# Fitting an antibody to an AsnC/Lrp domain

A tyrosine sits in a loop of our target, a few positions from a glutamate and an aspartate. It belongs to an AsnC/Lrp ligand binding domain-containing transcription regulator from Thermofilaceae, and the binder facing it is an antibody Fv.

Target sequence: MSEKITVYILVNTQVGKEDEVLKAIRSMEFVEEAYVVYGEFDIIAKLKLPALELLEQAVSNIRKMGGVTKTSTLITSSR

Starting design: VH: QVQLQQPGAELVKPGASVKLSCKASGYTFTDYYMNWVKQRPGQGLEWIGNINPNNGETNYNEKFKRKATLTVDTSSSTAYMQLSSLTSDDSAVYYCVRPLRRRENADYWGQGTLVTVSA VL: DIVMTQAAPSVSVTPGESVSISCRSSKSLPPGRRRNYLYWFLQRPGQSPQLLIYRLSNRASGVPDRFSGSGSGTAFTLRISRVEAEDVGVYYCLQFHGGRMTFGAGTKLELK

This is the structural model for those sequences.
């Protein structure tokens, strides 16, 4: 039995690009859900990864999107 | 305190090129798009384009696509705009602008560079 | 693309009285959303533009409460009450849309 790893990626965007970036993030493999939020970041994305080595590519793919200025990654603890 | 430093003036000849600089300080340069805005004497503001220092993505107003080229040097926190094939219509003040993000309540403008195209 | 129109190139007001400056967009923002990226700027003579209002109705840092922004759909208004001499300058509306900045042509405020 393999368990997926839950990761949250926080994303900042250029003003006015939030919905376009959200749509792009929601289309990505392993993204379970994503929302525009209010706070220090503009978007939160929840990913379920089959292996942690896939995280770097997921972050890189988000950072290449037009309108993305910053990402921050939170890896959930097993506890 | 955020600052955008621009040279005060550039005098250039018709047909030449000029490269305008905008040195940023007081914030993480790669976290914000840098925008450029033109204002001819006695006239309004025109958006030229922007650049994302994080990944080099550029967006141009179609009017300026063949006139302006936007670049950045992240090691010096400096944005550049090159204007090519200068004519008298290019004589203007050029501002660099770091716009606010959605939840912020302040933006930042450079003091502008006056470009004068004169024979 | 969006076009921003300020139909009045200038307005005149007696000091101490109120004035409104209008701005219209060629395209409506989605109804029921709070993501209206309409901004108002003041450019005083010889100065860089100064932010007054962001996201339709929020005052920028240090801007007195006699400045207010309002509007919906395609029609937007900057109201200035108790106009003072320091308010003289050109007022621009700005829309962010699709990562682009679109300015109105400006409205010059003059004192009578």
């Amino acid at each position: 039995m393999s368990e997926k790893i839950t990761v949250y990626i926080l994303v900042n965007t250029q003003v006015g690009k939030e919905d376009e970036v959200l749509k792009a993030i929601r289309s990505m493999e392993f993204v379970e859900e994503a929302y525009v939020v209010y706070g220090e970041f503009d978007i939160i994305a929840k990913l379920k990864l089959p292996a942690l080595e896939l995280l770097e590519q997921a972050v890189s793919n988000i950072r290449k999107m037009g309108g993305v200025t910053k990402t921050s990654t939170l890896i959930t603890s097993s506890r | 305190q955020v600052q955008l430093q621009q040279p005060g003036a550039e005098l250039v000849k018709p047909g030449a090129s000029v490269k305008l600089s905008c040195k940023a300080s007081g914030y993480t340069f790669t976290d914000y798009y840098m925008n450029w805005v033109k204002q001819r004497p006695g006239q309004g503001l025109e958006w030229i384009g922007n650049i994302n220092p994080n990944n080099g993505e550029t967006n141009y107003n179609e009017k300026f696509k063949r006139k302006a080229t936007l670049t950045v040097d992240t090691s010096s926190s400096t944005a550049y705009m090159q204007l090519s094939s200068l004519t008298s219509d290019d004589s203007a003040v050029y501002y660099c602008v770091r716009p606010l993000r959605r939840r912020e309540n302040a933006d930042y403008w450079g003091q502008g560079t006056l470009v004068t195209v004169s024979a | 693309d969006i076009v921003m129109t300020q139909a009045a190139p200038s307005v005149s007001v007696t000091p101490g009285e109120s004035v409104s400056i209008s701005c219209r967009s060629s395209k409506s923002l989605p109804p029921g959303r709070r993501r209206n990226y309409l901004y108002w700027f003041l450019q005083r003579p010889g100065q860089s533009p100064q932010l007054l209002i962001y996201r339709l109705s929020n005052r920028a840092s240090g801007v007195p409460d006699r400045f207010s922004g309002s509007g919906s759909g395609t029609a937007f208004t900057l109201r200035i009450s108790r106009v003072e001499a320091e308010d003289v300058g050109v007022y621009y509306c700005l829309q962010f849309h699709g990562g682009r900045m679109t300015f109105g042509a400006g409205t010059k405020l003059e004192l009578k």

Every structure and outcome here is a model's computed guess, not a measurement.

Numbering is sequential along each chain. Binder residues carry a VH or VL label, and unlabelled residues, like that tyrosine, Y38, are the target's. Each candidate is built from and compared with the incumbent, the best design so far, and only improvements carry forward.

## VL Y37N and VL G98D

Problem: VL Y37 rests against V15, G16 and E18 and hydrogen-bonds to E18, while VL G98 grazes G16 and K17. Are asparagine and aspartate here harmful or helpful?

Solution: Very harmful, the model predicts. It cannot place the binder reliably, and losing the tyrosine's packing is a plausible cause.

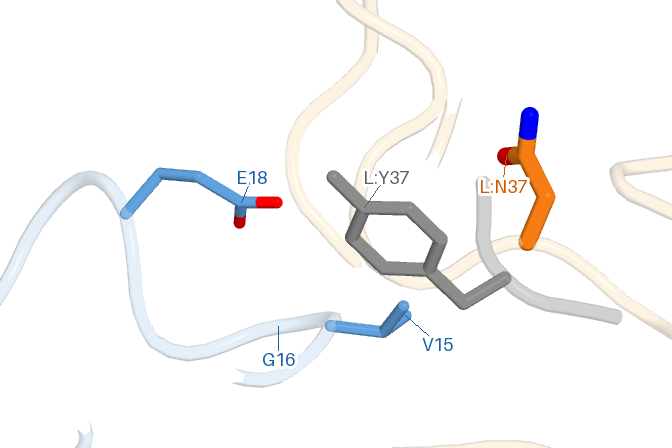
VL Y37N overlaid on the earlier pose, with the old side chain gray, the new one orange, and target V15, G16 and E18 blue. Each close-up shows one of several predicted models, with close polar atoms joined by dashes; the text follows the consensus of the predictions, so the two can differ.

## VL Y37R and VL F96D

Problem: VL F96 shares V15 with VL Y37. Does swapping both rings for charges do anything to binding at all?

Solution: Yes, it weakens predicted binding. The pose is uncertain, but charges probably suit the nonpolar V15 poorly.

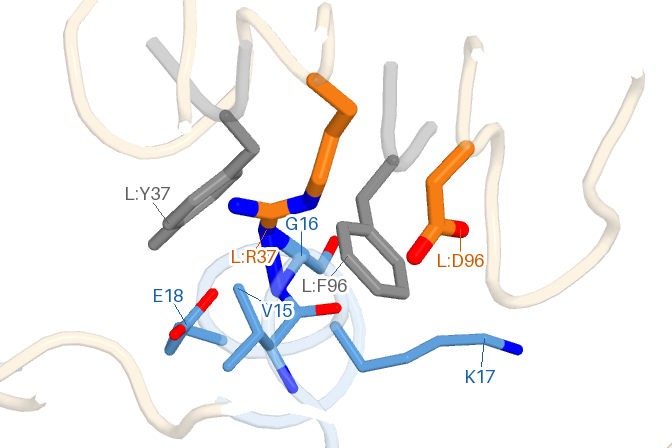
VL Y37R and VL F96D with target V15 through E18.

## VH Y33N and VH N50P

Problem: VH Y33 lies against Q14, G67 and T69 and hydrogen-bonds to G67's backbone, while VH N50 brushes Q14. Is the binder worse after these substitutions?

Solution: Yes, it is predicted to bind far worse. No dependable pose emerges; the missing ring or a proline-distorted backbone could be responsible.

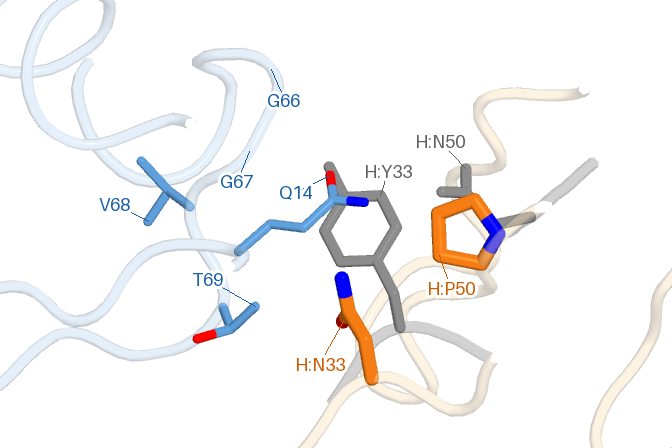
VH Y33N and VH N50P with target Q14, G67 and T69.

## VH N55W and VL F96M

Problem: VH N55 hydrogen-bonds to R63's backbone, and VL F96 leans on V15. Is this candidate tighter or looser than the incumbent?

Solution: Tighter, by prediction, so it takes over. The tryptophan keeps the backbone bond and adds packing against K64, the methionine still covers V15, and VH N54 gains a bond to T69's backbone. The broad ring may suit lysine's hydrocarbon stem, though either substitution could supply the gain.

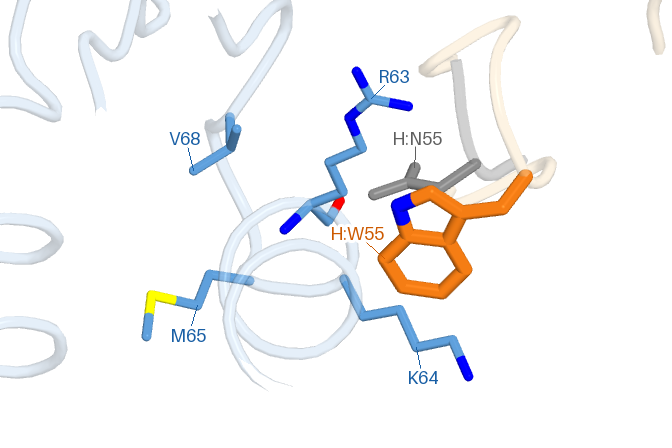
VH N55W with target R63 and K64.

## VL R35T

Problem: VL R35 forms a salt bridge with D19. Is binding lower or higher with threonine?

Solution: Neither; computed binding is essentially unchanged, and the incumbent stays. The threonine only skims Y38, which loses its contacts with VH R103 and VL R55. VL R34 picks up D19, probably compensating.

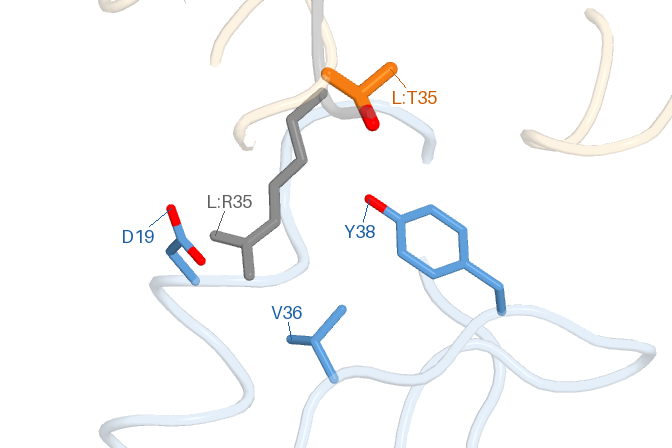
VL R35T with target D19 and Y38.

## VL R55Q and VL G99A

Problem: VL R55 hydrogen-bonds to Y38, and VL G99 lightly touches Q14 through K17. Is this pair of substitutions harmful or helpful?

Solution: Harmful, in the model. The glutamine lets go of Y38, while the alanine presses against Q14 and K17. The lost bond or crowding by the added methyl could explain it.

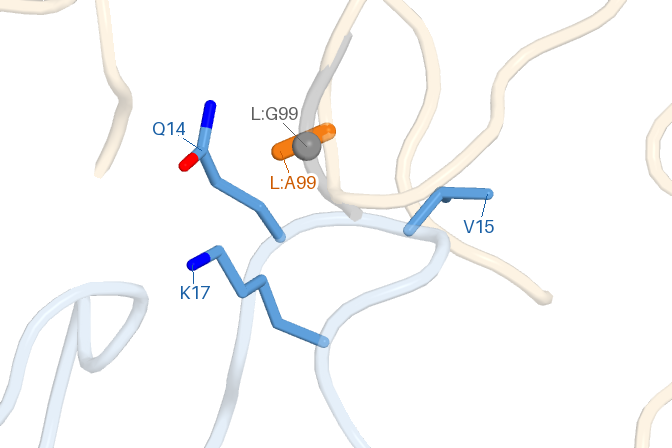
VL G99A with target Q14, V15 and K17.

## VH Y32D and VL R55S

Problem: VH Y32 just reaches T69, and VL R55 bonds to Y38. Does replacing them affect binding at all?

Solution: Yes, modelled binding weakens. The aspartate stays marginal and the serine disengages. Elsewhere, VH R102 gains contacts with F41 and D42, but others loosen at N12, Y38 and T69, so no single cause stands out.

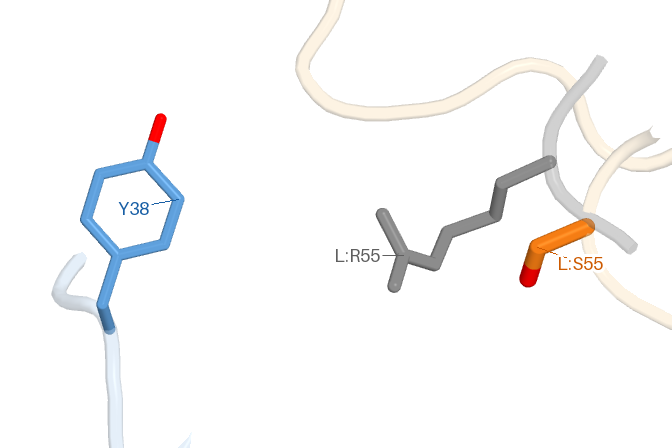
VL R55S with target Y38.

## VH R102G

Problem: VH R102 lies along E18, hydrogen-bonds to V37's backbone and forms a salt bridge with D42. Does glycine make a worse binder than the incumbent?

Solution: Yes, it is expected to bind worse. Glycine holds no lasting contact, and new bonds elsewhere to T69 and V15 apparently cannot replace a positive charge in this acidic patch.

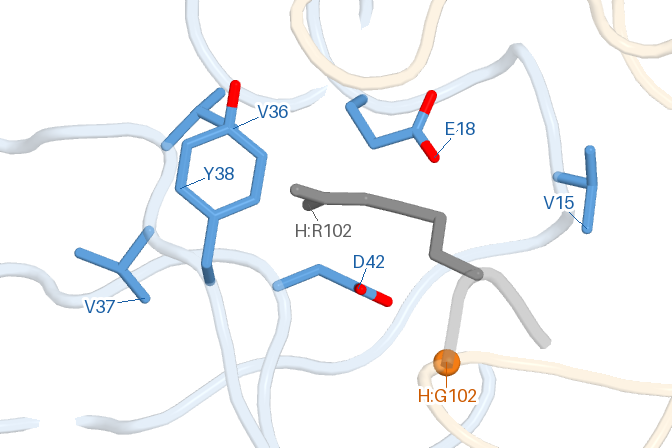
VH R102G with target E18, V37 and D42.

## VH N52M and VH E57Y

Problem: VH N52 hydrogen-bonds to V68's backbone, while VH E57 skims G66 and G67. Is this candidate tighter or looser?

Solution: Much looser, as modelled. The methionine meets T69, and the tyrosine lies against K64 and bonds to its backbone. However, the V68 bond disappears, as does VH N54's bond to T69, suggesting that added bulk cannot replace them.

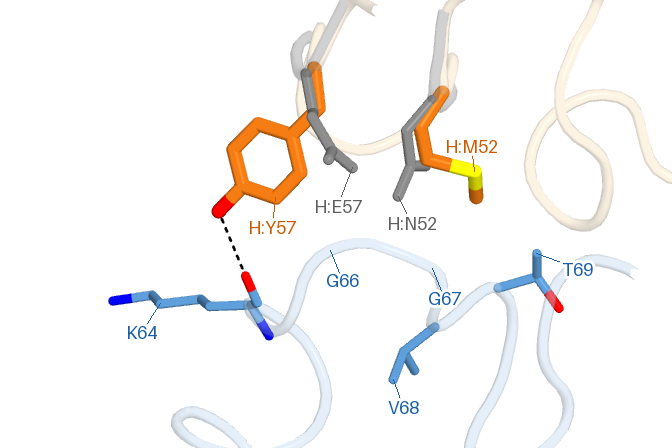
VH E57Y and VH N52M with target K64, V68 and T69.

## VH R102L and VL Y39F

Problem: VH R102 engages E18, V37 and D42, while VL Y39 grazes V15. Is binding lower or higher with leucine and phenylalanine?

Solution: Lower, by prediction. The leucine touches E18 and Y38 but cannot make arginine's polar bonds. That seems the likelier cause, since the phenylalanine still only grazes V15.

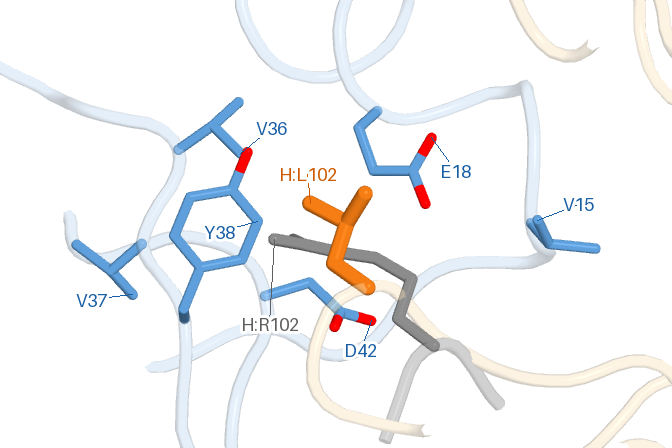
VH R102L with target E18, Y38 and D42.

## VH R103F

Problem: VH R103 sits against Y38 and G39 and hydrogen-bonds to G39's backbone. Is phenylalanine harmful or helpful?

Solution: Helpful, the model suggests, and this becomes the incumbent. The new ring rests on Y38. Aromatic packing may outweigh losing both the G39 bond and VL R55's bond to Y38.

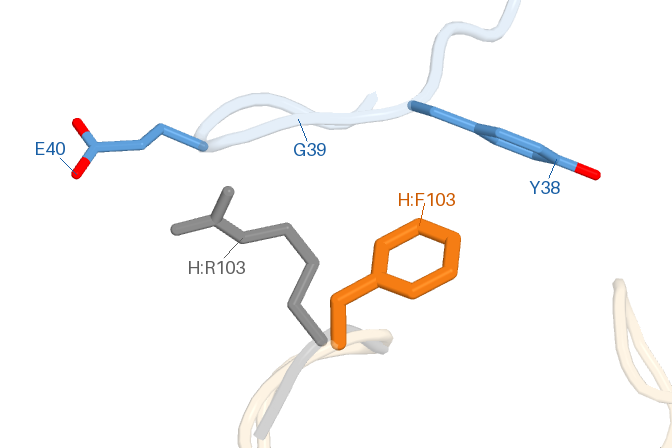
VH R103F with target Y38, G39 and E40.

## VH E57D and VL M96F

Problem: VH E57 brushes G66 and G67, and VL M96 covers V15. Does shortening the acid and restoring phenylalanine do anything to binding?

Solution: Yes, predicted binding falls. Both positions keep their contacts, but VH D31 loses its salt bridge with K70, VH N54 its bond to R63, and VH R102 its packing against E18. The binder may have shifted subtly.

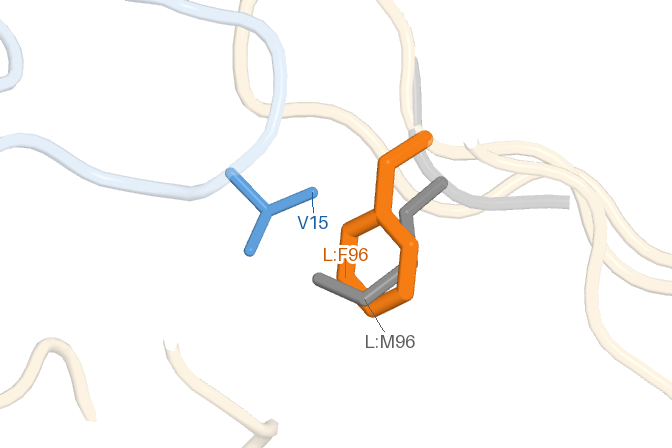
VL M96F with target V15.

## VH Y33M and VL Y39P

Problem: VH Y33 spans Q14, G67 and T69, while VL Y39 scarcely reaches V15. Is the binder worse after these substitutions?

Solution: Yes, far worse in the prediction. The methionine keeps Q14 and T69 but has no hydroxyl for G67's backbone, which VH E57 now bonds instead. The proline may also distort its own loop.

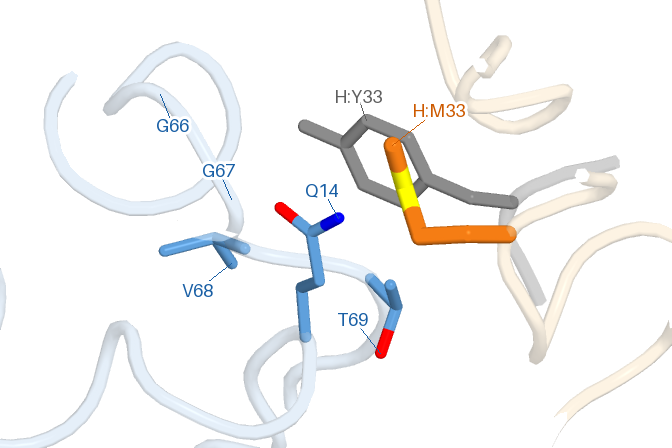
VH Y33M with target Q14, G67 and T69.

## VH R101L and VH F103S

Problem: VH R101 lies against N12 and hydrogen-bonds to it and to E40's backbone, while VH F103 rests on Y38. Is this candidate tighter or looser than the incumbent?

Solution: Tighter, as computed, and both substitutions carry forward. The leucine nestles among N12, T69 and K70, and the serine contacts E40, taking over the backbone bond. VH T30 and VH D31 now engage R63, while VH N54's bonds and the K70 salt bridge disappear. The pair may work by dividing packing and hydrogen bonding between them.

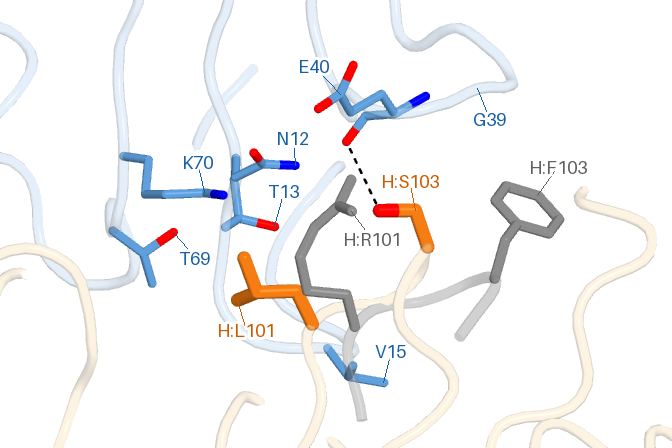
VH R101L and VH F103S with target N12, E40, T69 and K70.

## VH N52Y and VL Y37R

Problem: VH N52 bonds to V68's backbone, and VL Y37 covers V15, G16 and E18. Is binding lower or higher after replacing them?

Solution: Much lower, the model predicts. It finds no trustworthy pose, perhaps because both chains lose a well-fitted contact at once.

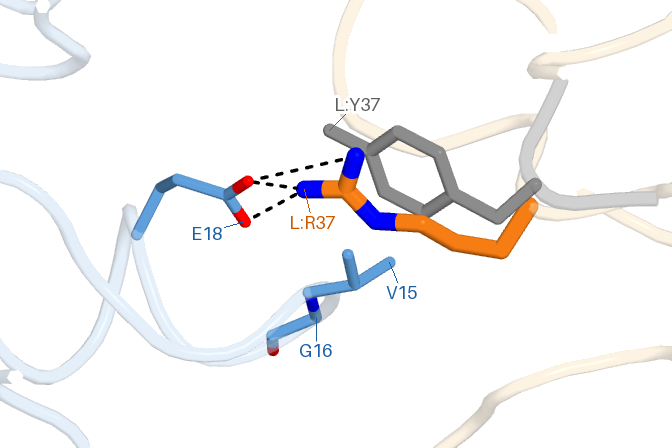
VL Y37R with target V15, G16 and E18.

## VH R102L

Problem: VH R102 now bonds to V37's backbone and lies against D42 in a salt bridge. Is leucine on its own harmful or helpful?

Solution: Very harmful, by prediction. The leucine touches V15, E18 and D42, and VL Y37 loses its packing against E18. A greasy side chain probably leaves those acids covered but poorly paired.

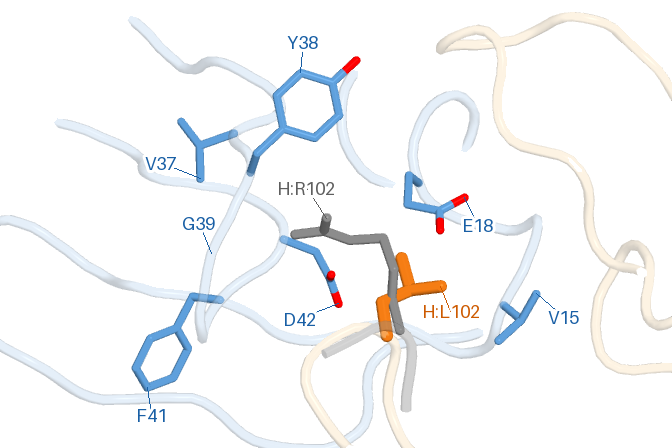
VH R102L with target V15, E18 and D42.

## VH N54S and VH S103Y

Problem: VH N54 now only grazes R63, while VH S103 contacts E40 and bonds to its backbone. Do these substitutions affect binding at all?

Solution: Yes, they greatly weaken modelled binding. The new serine stays marginal, and the tyrosine trades E40 for Y38 and G39. A ring helped here earlier, so the cost may be the E40 bond, which VH L101 cannot supply as arginine did.

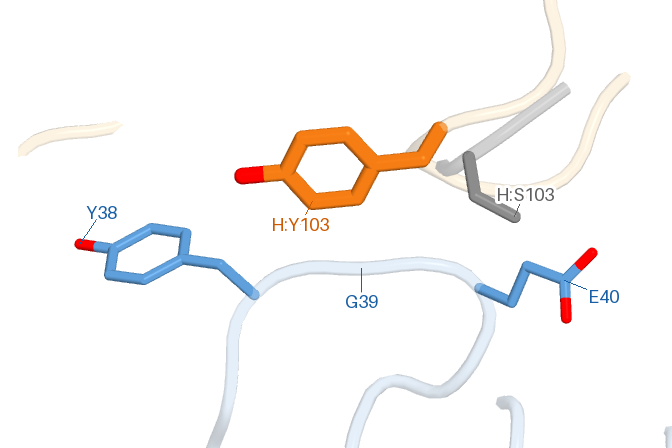
VH S103Y with target Y38, G39 and E40.

## VL R33G and VL G99A

Problem: VL R33 forms a salt bridge with D19 and bonds to Y38 through its own backbone. VL G99 shares a backbone-to-backbone bond with V15. Is this candidate worse than the incumbent?

Solution: Yes, it is expected to bind far worse. The glycine disengages, while the alanine keeps the V15 bond and presses on Q14 and K17. Lost charge pairing, crowding or both could be responsible.

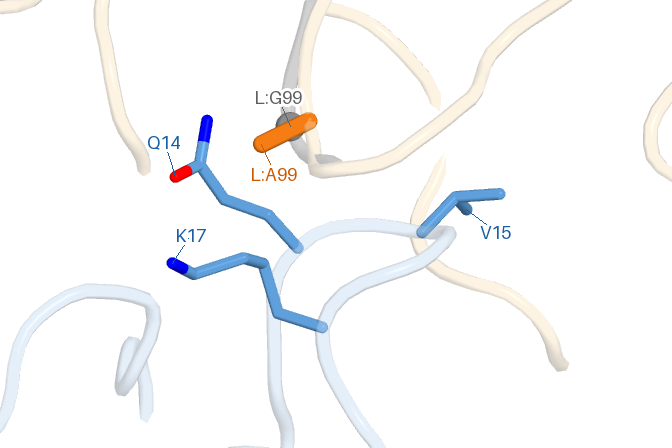
VL G99A with target Q14, V15 and K17.

## What this target wants

The best design carries VH N55W, VH R101L, VH R103S and VL F96M. It is predicted to bind far better than the start, with a confidently modelled interface.

Final design: VH: QVQLQQPGAELVKPGASVKLSCKASGYTFTDYYMNWVKQRPGQGLEWIGNINPNWGETNYNEKFKRKATLTVDTSSSTAYMQLSSLTSDDSAVYYCVRPLLRSENADYWGQGTLVTVSA VL: DIVMTQAAPSVSVTPGESVSISCRSSKSLPPGRRRNYLYWFLQRPGQSPQLLIYRLSNRASGVPDRFSGSGSGTAFTLRISRVEAEDVGVYYCLQMHGGRMTFGAGTKLELK

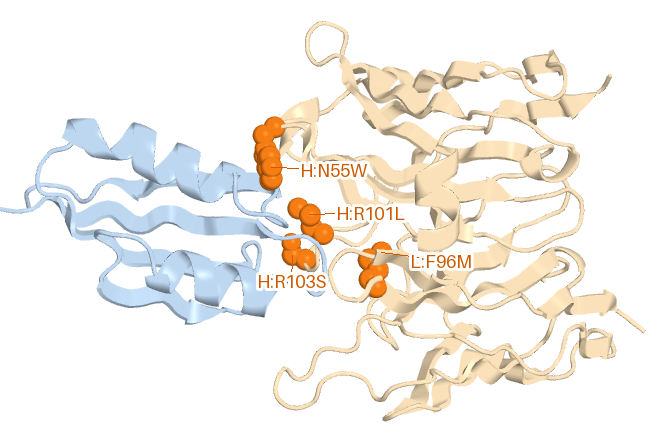
The final complex, with the target pale blue, the binder pale orange and side chains changed from the start as orange spheres.

The predictions most clearly favor arginine at VH 102, facing D42 and V37's backbone, since glycine and leucine each lose ground there on their own. Paired substitutions also support keeping VH Y33 against G67, VL Y37 against V15 and E18, VH N52 at V68's backbone and VL R33 near D19.

Around that core, the model favors tryptophan at VH 55 beside K64 together with methionine at VL 96 on V15. It also favors leucine at VH 101 combined with a small hydrogen-bonding serine at VH 103.

The changes to avoid, though seen only in pairs, are charges replacing the rings around V15, prolines at VH 50 or VL 39, bulky residues at VH 52 and even a methyl at VL 99.